# Mutating an antibody Fv against a YopX protein domain-containing protein

Target, a YopX protein domain-containing protein: MYGWIITRDVLFEKGDHSEAETEKIGTMGGHNTTFSKEEILKGVAFQMYDDDMNLYYEGKIVGDYDGFEPLDDFGMPNAGCTSIWYNGKQL

Starting heavy and light chains, each numbered sequentially: VH: EVQLQQSGAELVKPGASVKLSCTSSGFTSSTGLFQWVKQRPEEGLEWIGRINEQNRNTKYDPKFQGKATITVDTSSNTAYLQLNSLTSEDTALYYCTRMAFRGIKPYYYWGQGTLVTVSA VL: DIQMTQSPASLSASVGETVTITCRASGNIYNALSWFQQKQGKSPQLLVYSASRLADGVPSRFSGSGSGTQYSLKINSLQPEDFGTYYCQHMYDYPYTFGGGTKLEIK

Predicted starting complex, target first:
Amino acid sequence: MYGWIITRDVLFEKGDHSEAETEKIGTMGGHNTTFSKEEILKGVAFQMYDDDMNLYYEGKIVGDYDGFEPLDDFGMPNAGCTSIWYNGKQL
Amino acid sequence: EVQLQQSGAELVKPGASVKLSCTSSGFTSSTGLFQWVKQRPEEGLEWIGRINEQNRNTKYDPKFQGKATITVDTSSNTAYLQLNSLTSEDTALYYCTRMAFRGIKPYYYWGQGTLVTVSA
Amino acid sequence: DIQMTQSPASLSASVGETVTITCRASGNIYNALSWFQQKQGKSPQLLVYSASRLADGVPSRFSGSGSGTQYSLKINSLQPEDFGTYYCQHMYDYPYTFGGGTKLEIK
């Protein structure tokens, strides 16, 4: 069980998205997460980038994760993110 | 040019297993999701699951848990779909797909499909 | 799991008419919706992504709209090459469910 949340959508701020993605909570296997939004917001911060190092998203993650979940679940399929970063280091 | 080439048609008996392949070429990134989609005759598309080739993490539609296993060989840029305990319900065309992006714009690439026929 | 209910299942129309196909999601999918066209004997091809954005090479007579749980694909001034089957798919959460499809036939 893991949960992540997008806390900043840089694509929306630049006008590249028509809606903010900041309220989206990711899941594993389509059945999410005993975690509340408030619990996820206290999680570990991540950033997702494209292959030119443009920042697309910031977010938080909690639970039993390997670190790629926000990239696999959301950043790659929705915006073409290619990397995810924790504490200033690419995973 | 980006291409997805799938293995040839399979004629198999009930109860057997089959392993389908999908080889990609022309992609410049090692990070990607291979996906598999089922289409039975005169029916719609069903998403089976996906694999991230970088970390080999998989996700499946619950309907395919235990039926399907998705793997990848990154050295050959090939994804595989193994189907177990075949029945007539598994007779279908199976597509692989992969996404690429130019900026935020997606491009979907689809293989040509592999027909699996399960017949006594 | 989010299910996609697509309607109508089939549609007959003449060249030059305007048609609309709809998809309803069982929960909010936040515009993470794509439309695909599949012509007889061919692999599907992307028409629309992010609910309303046209894929490259897709004629402007196609348009996507909607938000939340309700989404539509509109085809203005149908051409002979537009007949085939159309599918929506969401990629908001697993499983990435397709709609049941709409077969568009010439009247």

Every structure and outcome here is computed, with none measured in an assay.

## Heavy arginine 50 to histidine, light tyrosine 30 to phenylalanine

As a result of these two mutations, predicted affinity holds. Heavy Arg50, in CDR-H2, forms a salt bridge with target Asp73 and rests against Asp72, while the shorter histidine only grazes Asp72. In CDR-L1, light Phe30 gains a backbone hydrogen bond to target Lys24, where tyrosine has no steady contact. Loss and gain may cancel. The starting sequence remains the working design.

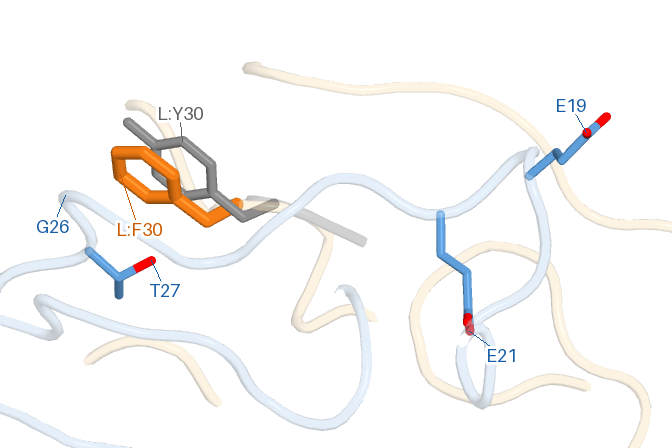
Light tyrosine 30 to phenylalanine near target Glu19, Glu21, Gly26 and Thr27, with the old side chain gray, the new one orange and the target blue. The close-ups each come from a single predicted structure, whose polar contacts are dashed; the text goes by what most predictions agree on, which may be fewer bonds.

## Light aspartate 93 to lysine

The predicted grip of the light Lys93 variant loosens sharply, and the candidate cannot be placed reliably on the target. Light Asp93, in CDR-L3, only brushes target Thr27 and Gly30, so its contacts do not explain the drop. The charge reversal is dropped.

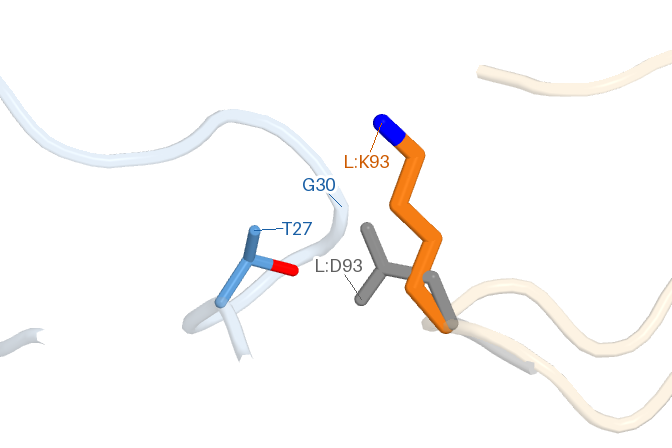
Light aspartate 93 to lysine, overlaid on the working design's pose, near target Thr27 and Gly30.

## Heavy leucine 33 to isoleucine

When you put isoleucine at heavy 33, predicted affinity falls steeply, leaving no dependable pose. Leu33, in CDR-H1, lies against target Met76. Isoleucine is just as hydrophobic but branches closer to the backbone, which may spoil the fit in this setting. Leucine stays.

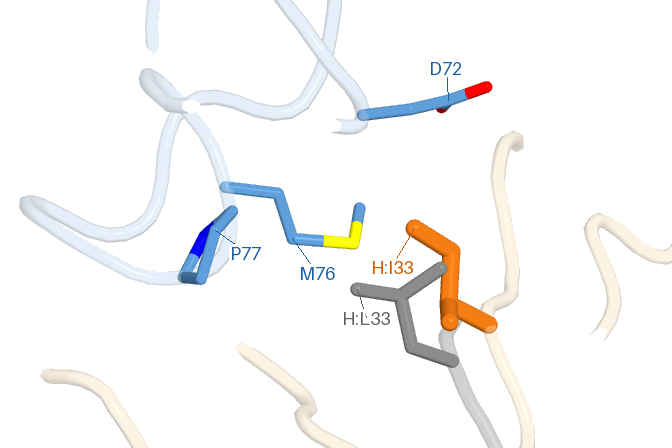
Heavy leucine 33 to isoleucine beside target Asp72, Met76 and Pro77.

## Heavy leucine 33 to isoleucine, heavy phenylalanine 101 to tyrosine, light tyrosine 92 to glycine

This candidate is predicted to bind about as tightly as the working design. Heavy Ile33 now touches target Met76 and Pro77, so its effect evidently depends on the accompanying mutations. In CDR-H3, heavy Tyr101 covers target Met76 through Gly80 as phenylalanine does, and adds hydrogen bonds to the backbone of Pro77 and Asn78. Light Gly92 gives up tyrosine's contact with target Lys24. The new bonds may offset losses, but no mutation is carried forward.

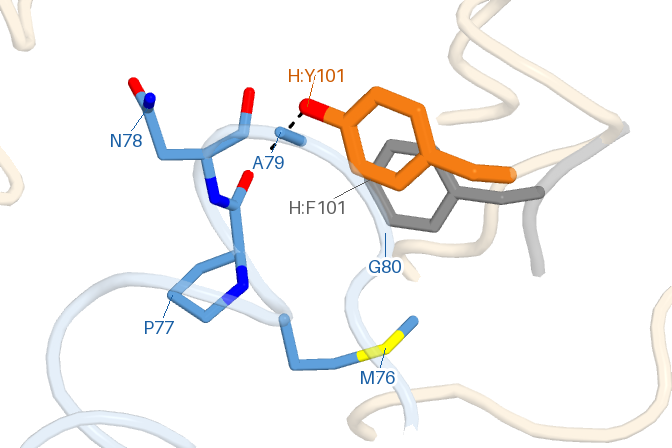
Heavy phenylalanine 101 to tyrosine beside target Met76 through Gly80.

## Heavy glycine 32 to aspartate, heavy arginine 50 to glutamine, light tyrosine 94 to glutamine

Benchmarked against the working design, this candidate ranks far lower for predicted binding, and its pose is uncertain. It replaces two partners of target Asp73 at once: heavy Arg50 and light Tyr94, which hydrogen bonds to that side chain and to the backbone of Asp72. It also puts a charge at heavy 32, at the edge of target Met76. Any of these could be costly, and all are discarded.

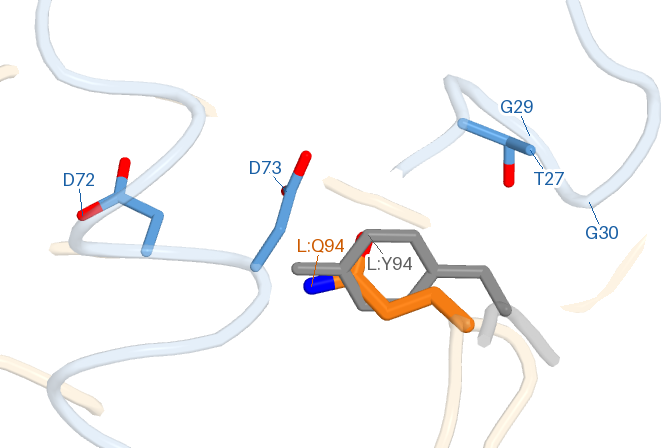
Light tyrosine 94 to glutamine, overlaid on the working design's pose, near target Thr27, Gly29, Gly30, Asp72 and Asp73.

## Heavy threonine 31 to leucine, heavy asparagine 55 to aspartate, light asparagine 31 to arginine

With these three mutations, predicted affinity decreases and no clear pose emerges. Heavy Asn55, in CDR-H2, sits against target Phe68 and hydrogen bonds to Asp72, so an aspartate there may meet charge repulsion. Heavy Thr31 only skims target Met76 and Thr82, and light Asn31 has no steady contact, but their replacements could also contribute. The working design is unchanged.

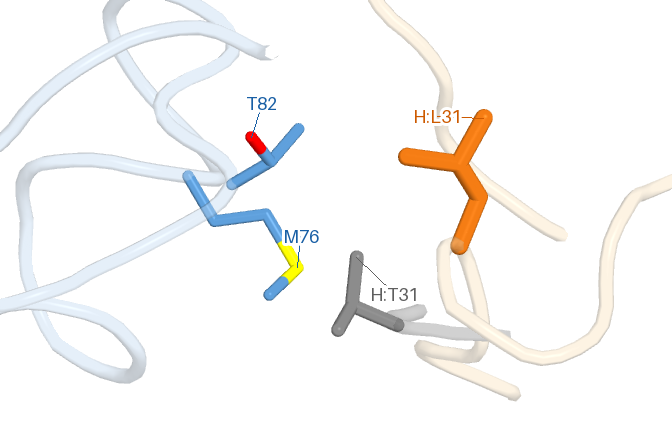
Heavy threonine 31 to leucine, overlaid on the working design's pose, near target Met76 and Thr82.

## Heavy threonine 31 to lysine, heavy arginine 50 to threonine, heavy glycine 103 to serine

The modelled grip of this variant loosens greatly, with no trustworthy placement on the target. Threonine lacks the charge and reach that heavy Arg50 brings to target Asp73. Yet the earlier histidine candidate holds without that salt bridge, so its loss may be only part of the cause. Heavy Thr31 and Gly103 are peripheral, the latter brushing target Tyr56 and Ala79, though glycine may help shape CDR-H3. None is kept.

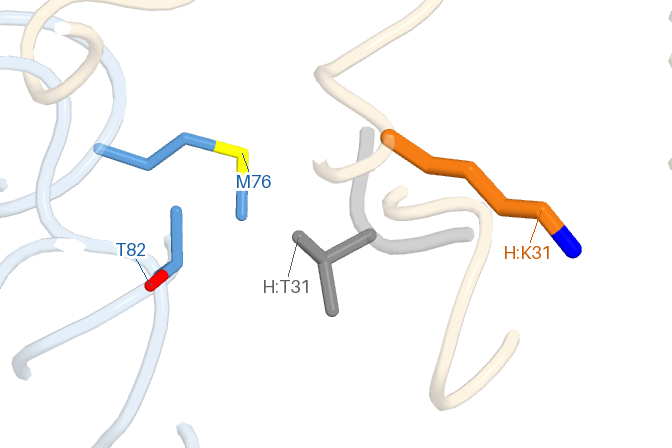
Heavy threonine 31 to lysine, overlaid on the working design's pose, near target Met76 and Thr82.

## Heavy threonine 31 to serine, heavy asparagine 55 to leucine, heavy phenylalanine 101 to leucine

When you put these mutations into the binder, predicted affinity falls a long way and the pose becomes unreliable. Leucine at heavy 101 lacks the flat ring that spreads across target Met76 through Gly80, and at heavy 55 it cannot hydrogen bond to target Asp72. Both are plausible causes, although Ser31 is not ruled out. The candidate is set aside.

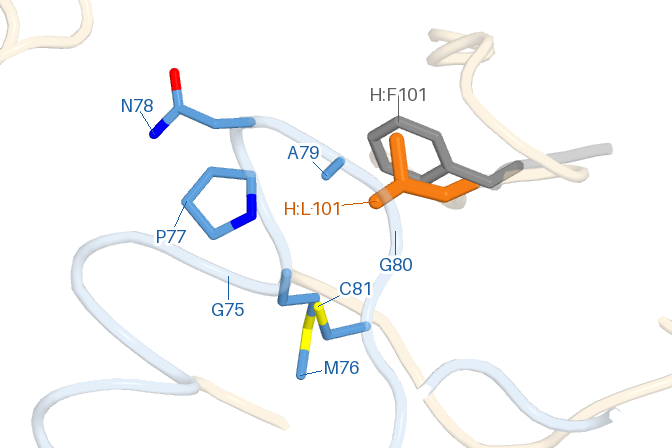
Heavy phenylalanine 101 to leucine, overlaid on the working design's pose, beside target Gly75 through Cys81.

## Heavy arginine 50 to leucine, light tyrosine 94 to phenylalanine

This variant is expected to bind far less tightly than the working design, and its position on the target is unresolved. Light Phe94 keeps the ring but loses the hydroxyl, while heavy Leu50 loses the charge. Together they would put nonpolar groups against target Asp72 and Asp73, a poor environment for carboxylates and a likely reason for the drop. Neither is retained.

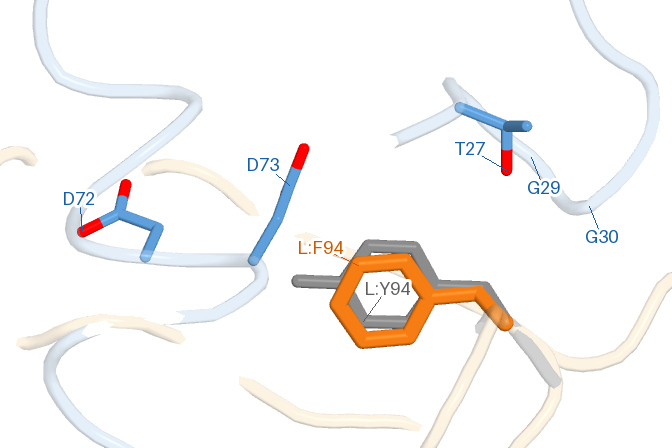
Light tyrosine 94 to phenylalanine, overlaid on the working design's pose, near target Thr27, Gly29, Gly30, Asp72 and Asp73.

## Heavy asparagine 55 to histidine, light asparagine 31 to glycine, light alanine 32 to leucine

Compared with the working design, this candidate ranks higher for predicted binding. Light Ala32 has no steady contact, whereas Leu32 reaches target Lys24, Phe74 and Asn78, suggesting that it fills unused space. Heavy His55 stays against target Phe68 but loses the hydrogen bond to Asp72, and light Gly31, like asparagine, makes no lasting contact. In CDR-L2, light Ser50 also engages target Glu21, and light Arg53 meets target His17. No single mutation can be credited, and all three enter the working design.

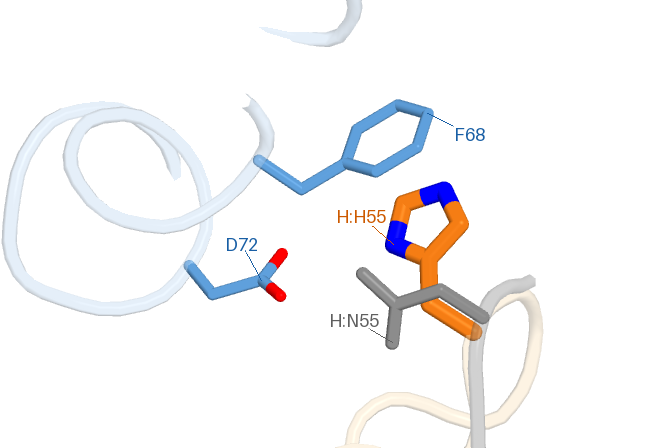
Heavy asparagine 55 to histidine beside target Phe68 and Asp72.

## Light tyrosine 96 to tryptophan

As a result of tryptophan at light 96, predicted affinity increases. This CDR-L3 position trades a hydrogen bond to the backbone of target Asp73 for packing against Pro77. A broad aromatic face suits a proline ring, which probably outweighs both that bond and the contacts lost between light Ser50 and target Glu21 and between light Arg53 and target Ser18. Trp96 joins the working design.

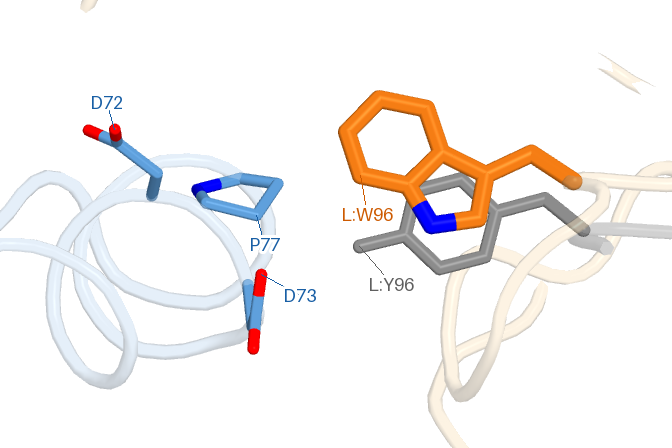
Light tyrosine 96 to tryptophan beside target Asp72, Asp73 and Pro77.

## Heavy asparagine 57 to arginine, light methionine 91 to leucine, light tyrosine 92 to glutamine

The predicted grip of this variant neither tightens nor loosens. Heavy Arg57 replaces a hydrogen bond to target Asp66 with salt bridges to Asp66, Glu69 and Asp72. Light Leu91 settles against target Pro77, which methionine only grazes. Light Gln92 keeps a hydrogen bond to the backbone of target Met28 but loses tyrosine's packing on Thr27. The salt bridges may add little because charges must shed water to pair. The working design stands.

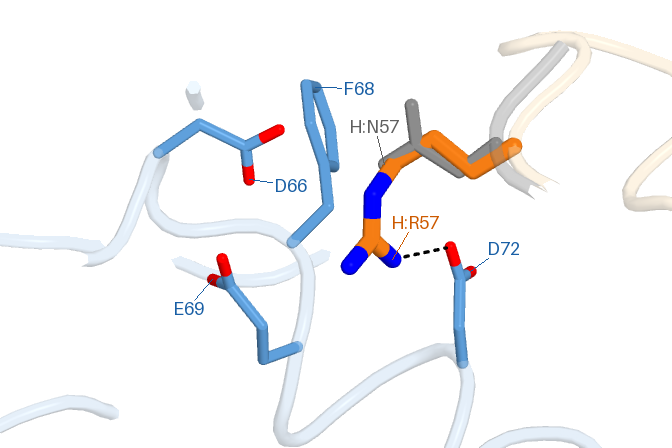
Heavy asparagine 57 to arginine near target Asp66, Phe68, Glu69 and Asp72.

## Light serine 52 to leucine

When you put leucine at light 52, predicted affinity holds. This CDR-L2 position exchanges a hydrogen bond to target Ser18 for packing against Ala20 and Glu21 in the same loop. The trade appears even, and serine stays.

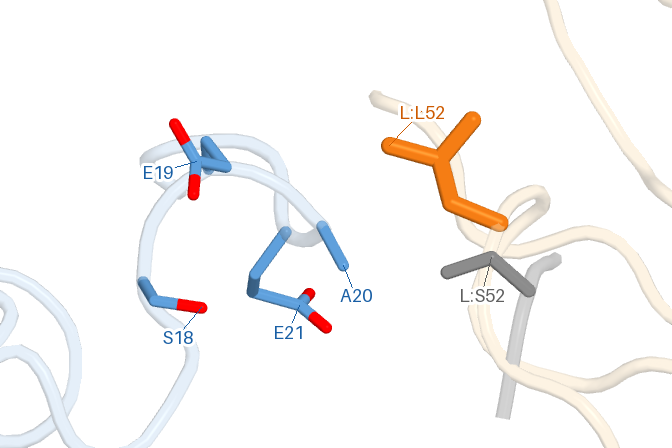
Light serine 52 to leucine beside target Ser18 through Glu21.

## Light tyrosine 92 to phenylalanine

The light Phe92 variant is predicted to bind about as tightly as the working design. The ring still rests on target Thr27, the hydrogen bond to the backbone of Met28 disappears, and light Arg53 picks up target Ser18. The hydroxyl seems to contribute little, but with no gain, tyrosine remains.

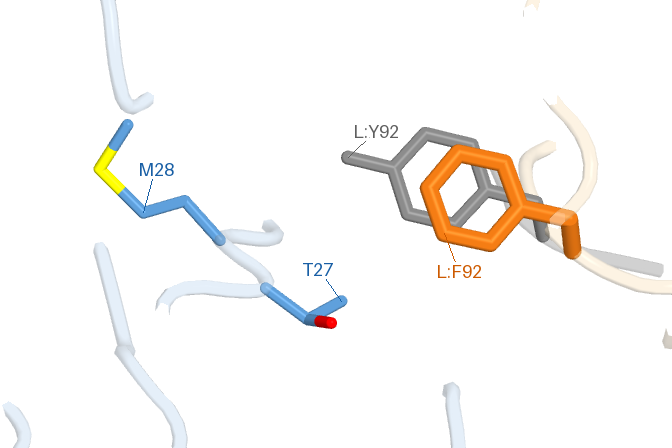
Light tyrosine 92 to phenylalanine beside target Thr27 and Met28.

## Heavy isoleucine 104 to arginine, light methionine 91 to serine

Benchmarked against the working design, this pair ranks higher for predicted binding. In CDR-H3, heavy Arg104 keeps isoleucine's packing on target Leu11 and Tyr56, and adds a salt bridge to Glu21 and a hydrogen bond to the backbone of Asp16. A long hydrocarbon stem with a charged tip suits such a mixed patch. Light Ser91 hydrogen bonds to target Asn78 through both backbone and side chain, where methionine makes only glancing contact.

Elsewhere, heavy His55 and Asn57 close in on target Asp72, with Asn57 leaving Asp66, while light Tyr30 and Arg53 lose contacts with target Thr27 and Asp16, respectively. Either mutation could drive the gain, and both are carried forward.

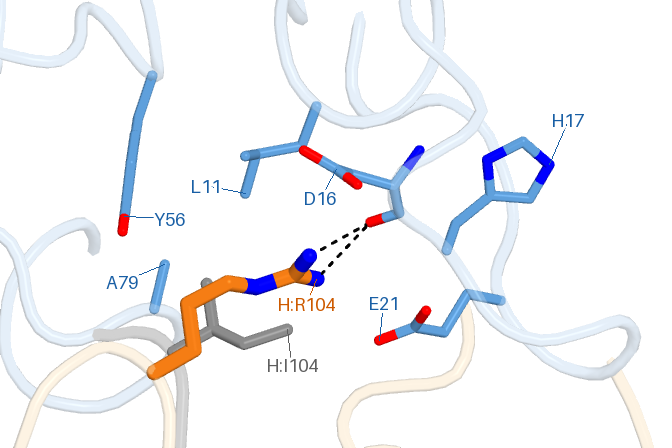
Heavy isoleucine 104 to arginine among target Leu11, Asp16, His17, Glu21, Tyr56 and Ala79.

## Heavy proline 106 to lysine

With lysine at heavy 106, predicted affinity stays level. Proline has no steady contact, while lysine hydrogen bonds to the backbone of target Pro77. Heavy Phe101 and Arg104 gain contacts with target Asn78 and Ala79, respectively, but heavy His55 and Asn57 lose contacts with Asp72 as Asn57 returns to Asp66. Gains in CDR-H3 may be offset in CDR-H2. Proline is kept.

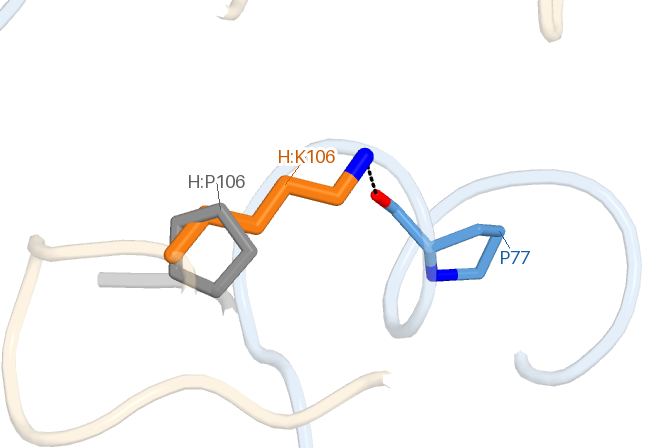
Heavy proline 106 to lysine beside target Pro77.

## Heavy histidine 55 to asparagine, heavy methionine 99 to phenylalanine, heavy glycine 103 to lysine

The computed grip of this variant loosens. Heavy Asn55 retains target Phe68 and the hydrogen bond to Asp72, but both it and heavy Asn57 stop packing against Asp72, and Asn57 regains Asp66. Heavy Phe99 meets target Pro77 just as methionine does. Heavy Lys103 loses glycine's light touch on target Ala79 and Gly80. Looser packing or a strained CDR-H3 could be responsible, and the candidate is dropped.

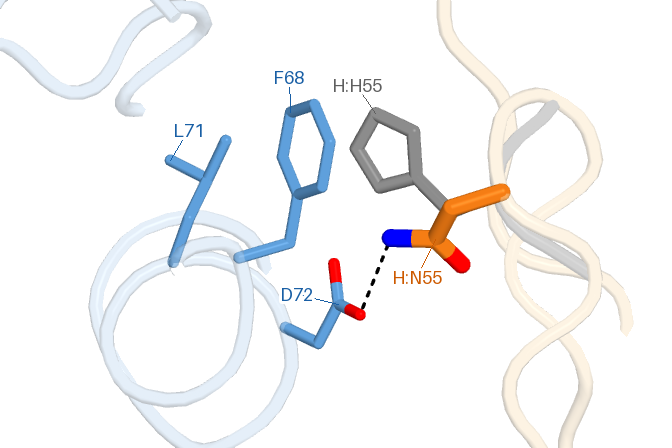
Heavy histidine 55 to asparagine beside target Phe68, Leu71 and Asp72.

## The final design

The best design carries heavy His55 and Arg104 with light Gly31, Leu32, Ser91 and Trp96. It ranks far above the start for predicted binding, and its interface is modelled with confidence.

Final sequence: VH: EVQLQQSGAELVKPGASVKLSCTSSGFTSSTGLFQWVKQRPEEGLEWIGRINEQHRNTKYDPKFQGKATITVDTSSNTAYLQLNSLTSEDTALYYCTRMAFRGRKPYYYWGQGTLVTVSA VL: DIQMTQSPASLSASVGETVTITCRASGNIYGLLSWFQQKQGKSPQLLVYSASRLADGVPSRFSGSGSGTQYSLKINSLQPEDFGTYYCQHSYDYPWTFGGGTKLEIK

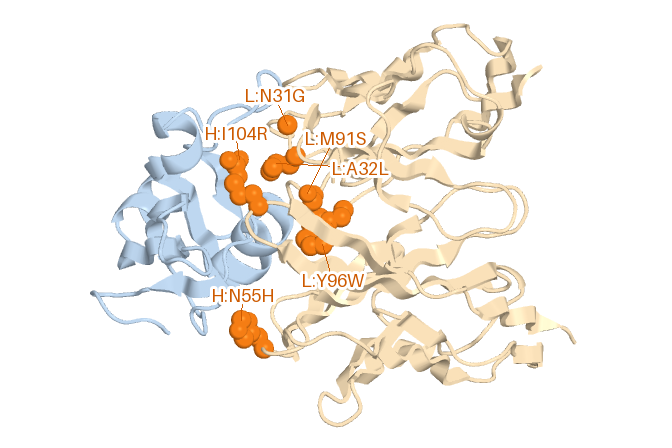
The final complex, with the target pale blue, the binder pale orange and the side chains that differ from the start as orange spheres.

## What this target wants from a binder

The predictions favor hydrophobic cover over the helical stretch around target Met76 and Pro77: leucine at heavy 33, methionine at heavy 99, an aromatic ring at heavy 101 and tryptophan at light 96. Trp96 is the only gain traced to a single mutation. Nearby, the favored designs put leucine at light 32 against target Phe74 and serine at light 91 against Asn78.

For target Asp72 and Asp73, the predictions favor hydrogen bond donors and positive charge, supplied by heavy Arg50, Asn52, His55 and Asn57 and light Tyr94. Arginine at heavy 104 suits the patch where target Leu11 and Tyr56 meet Glu21. Light 52 and 92 appear more permissive.

The predictions argue against stripping polar partners from the aspartate pair, and against lysine at light 93 or isoleucine alone at heavy 33. An acid or leucine at heavy 55, leucine at heavy 101 and replacements for heavy Gly103 are suspect too, though each appears only alongside other mutations.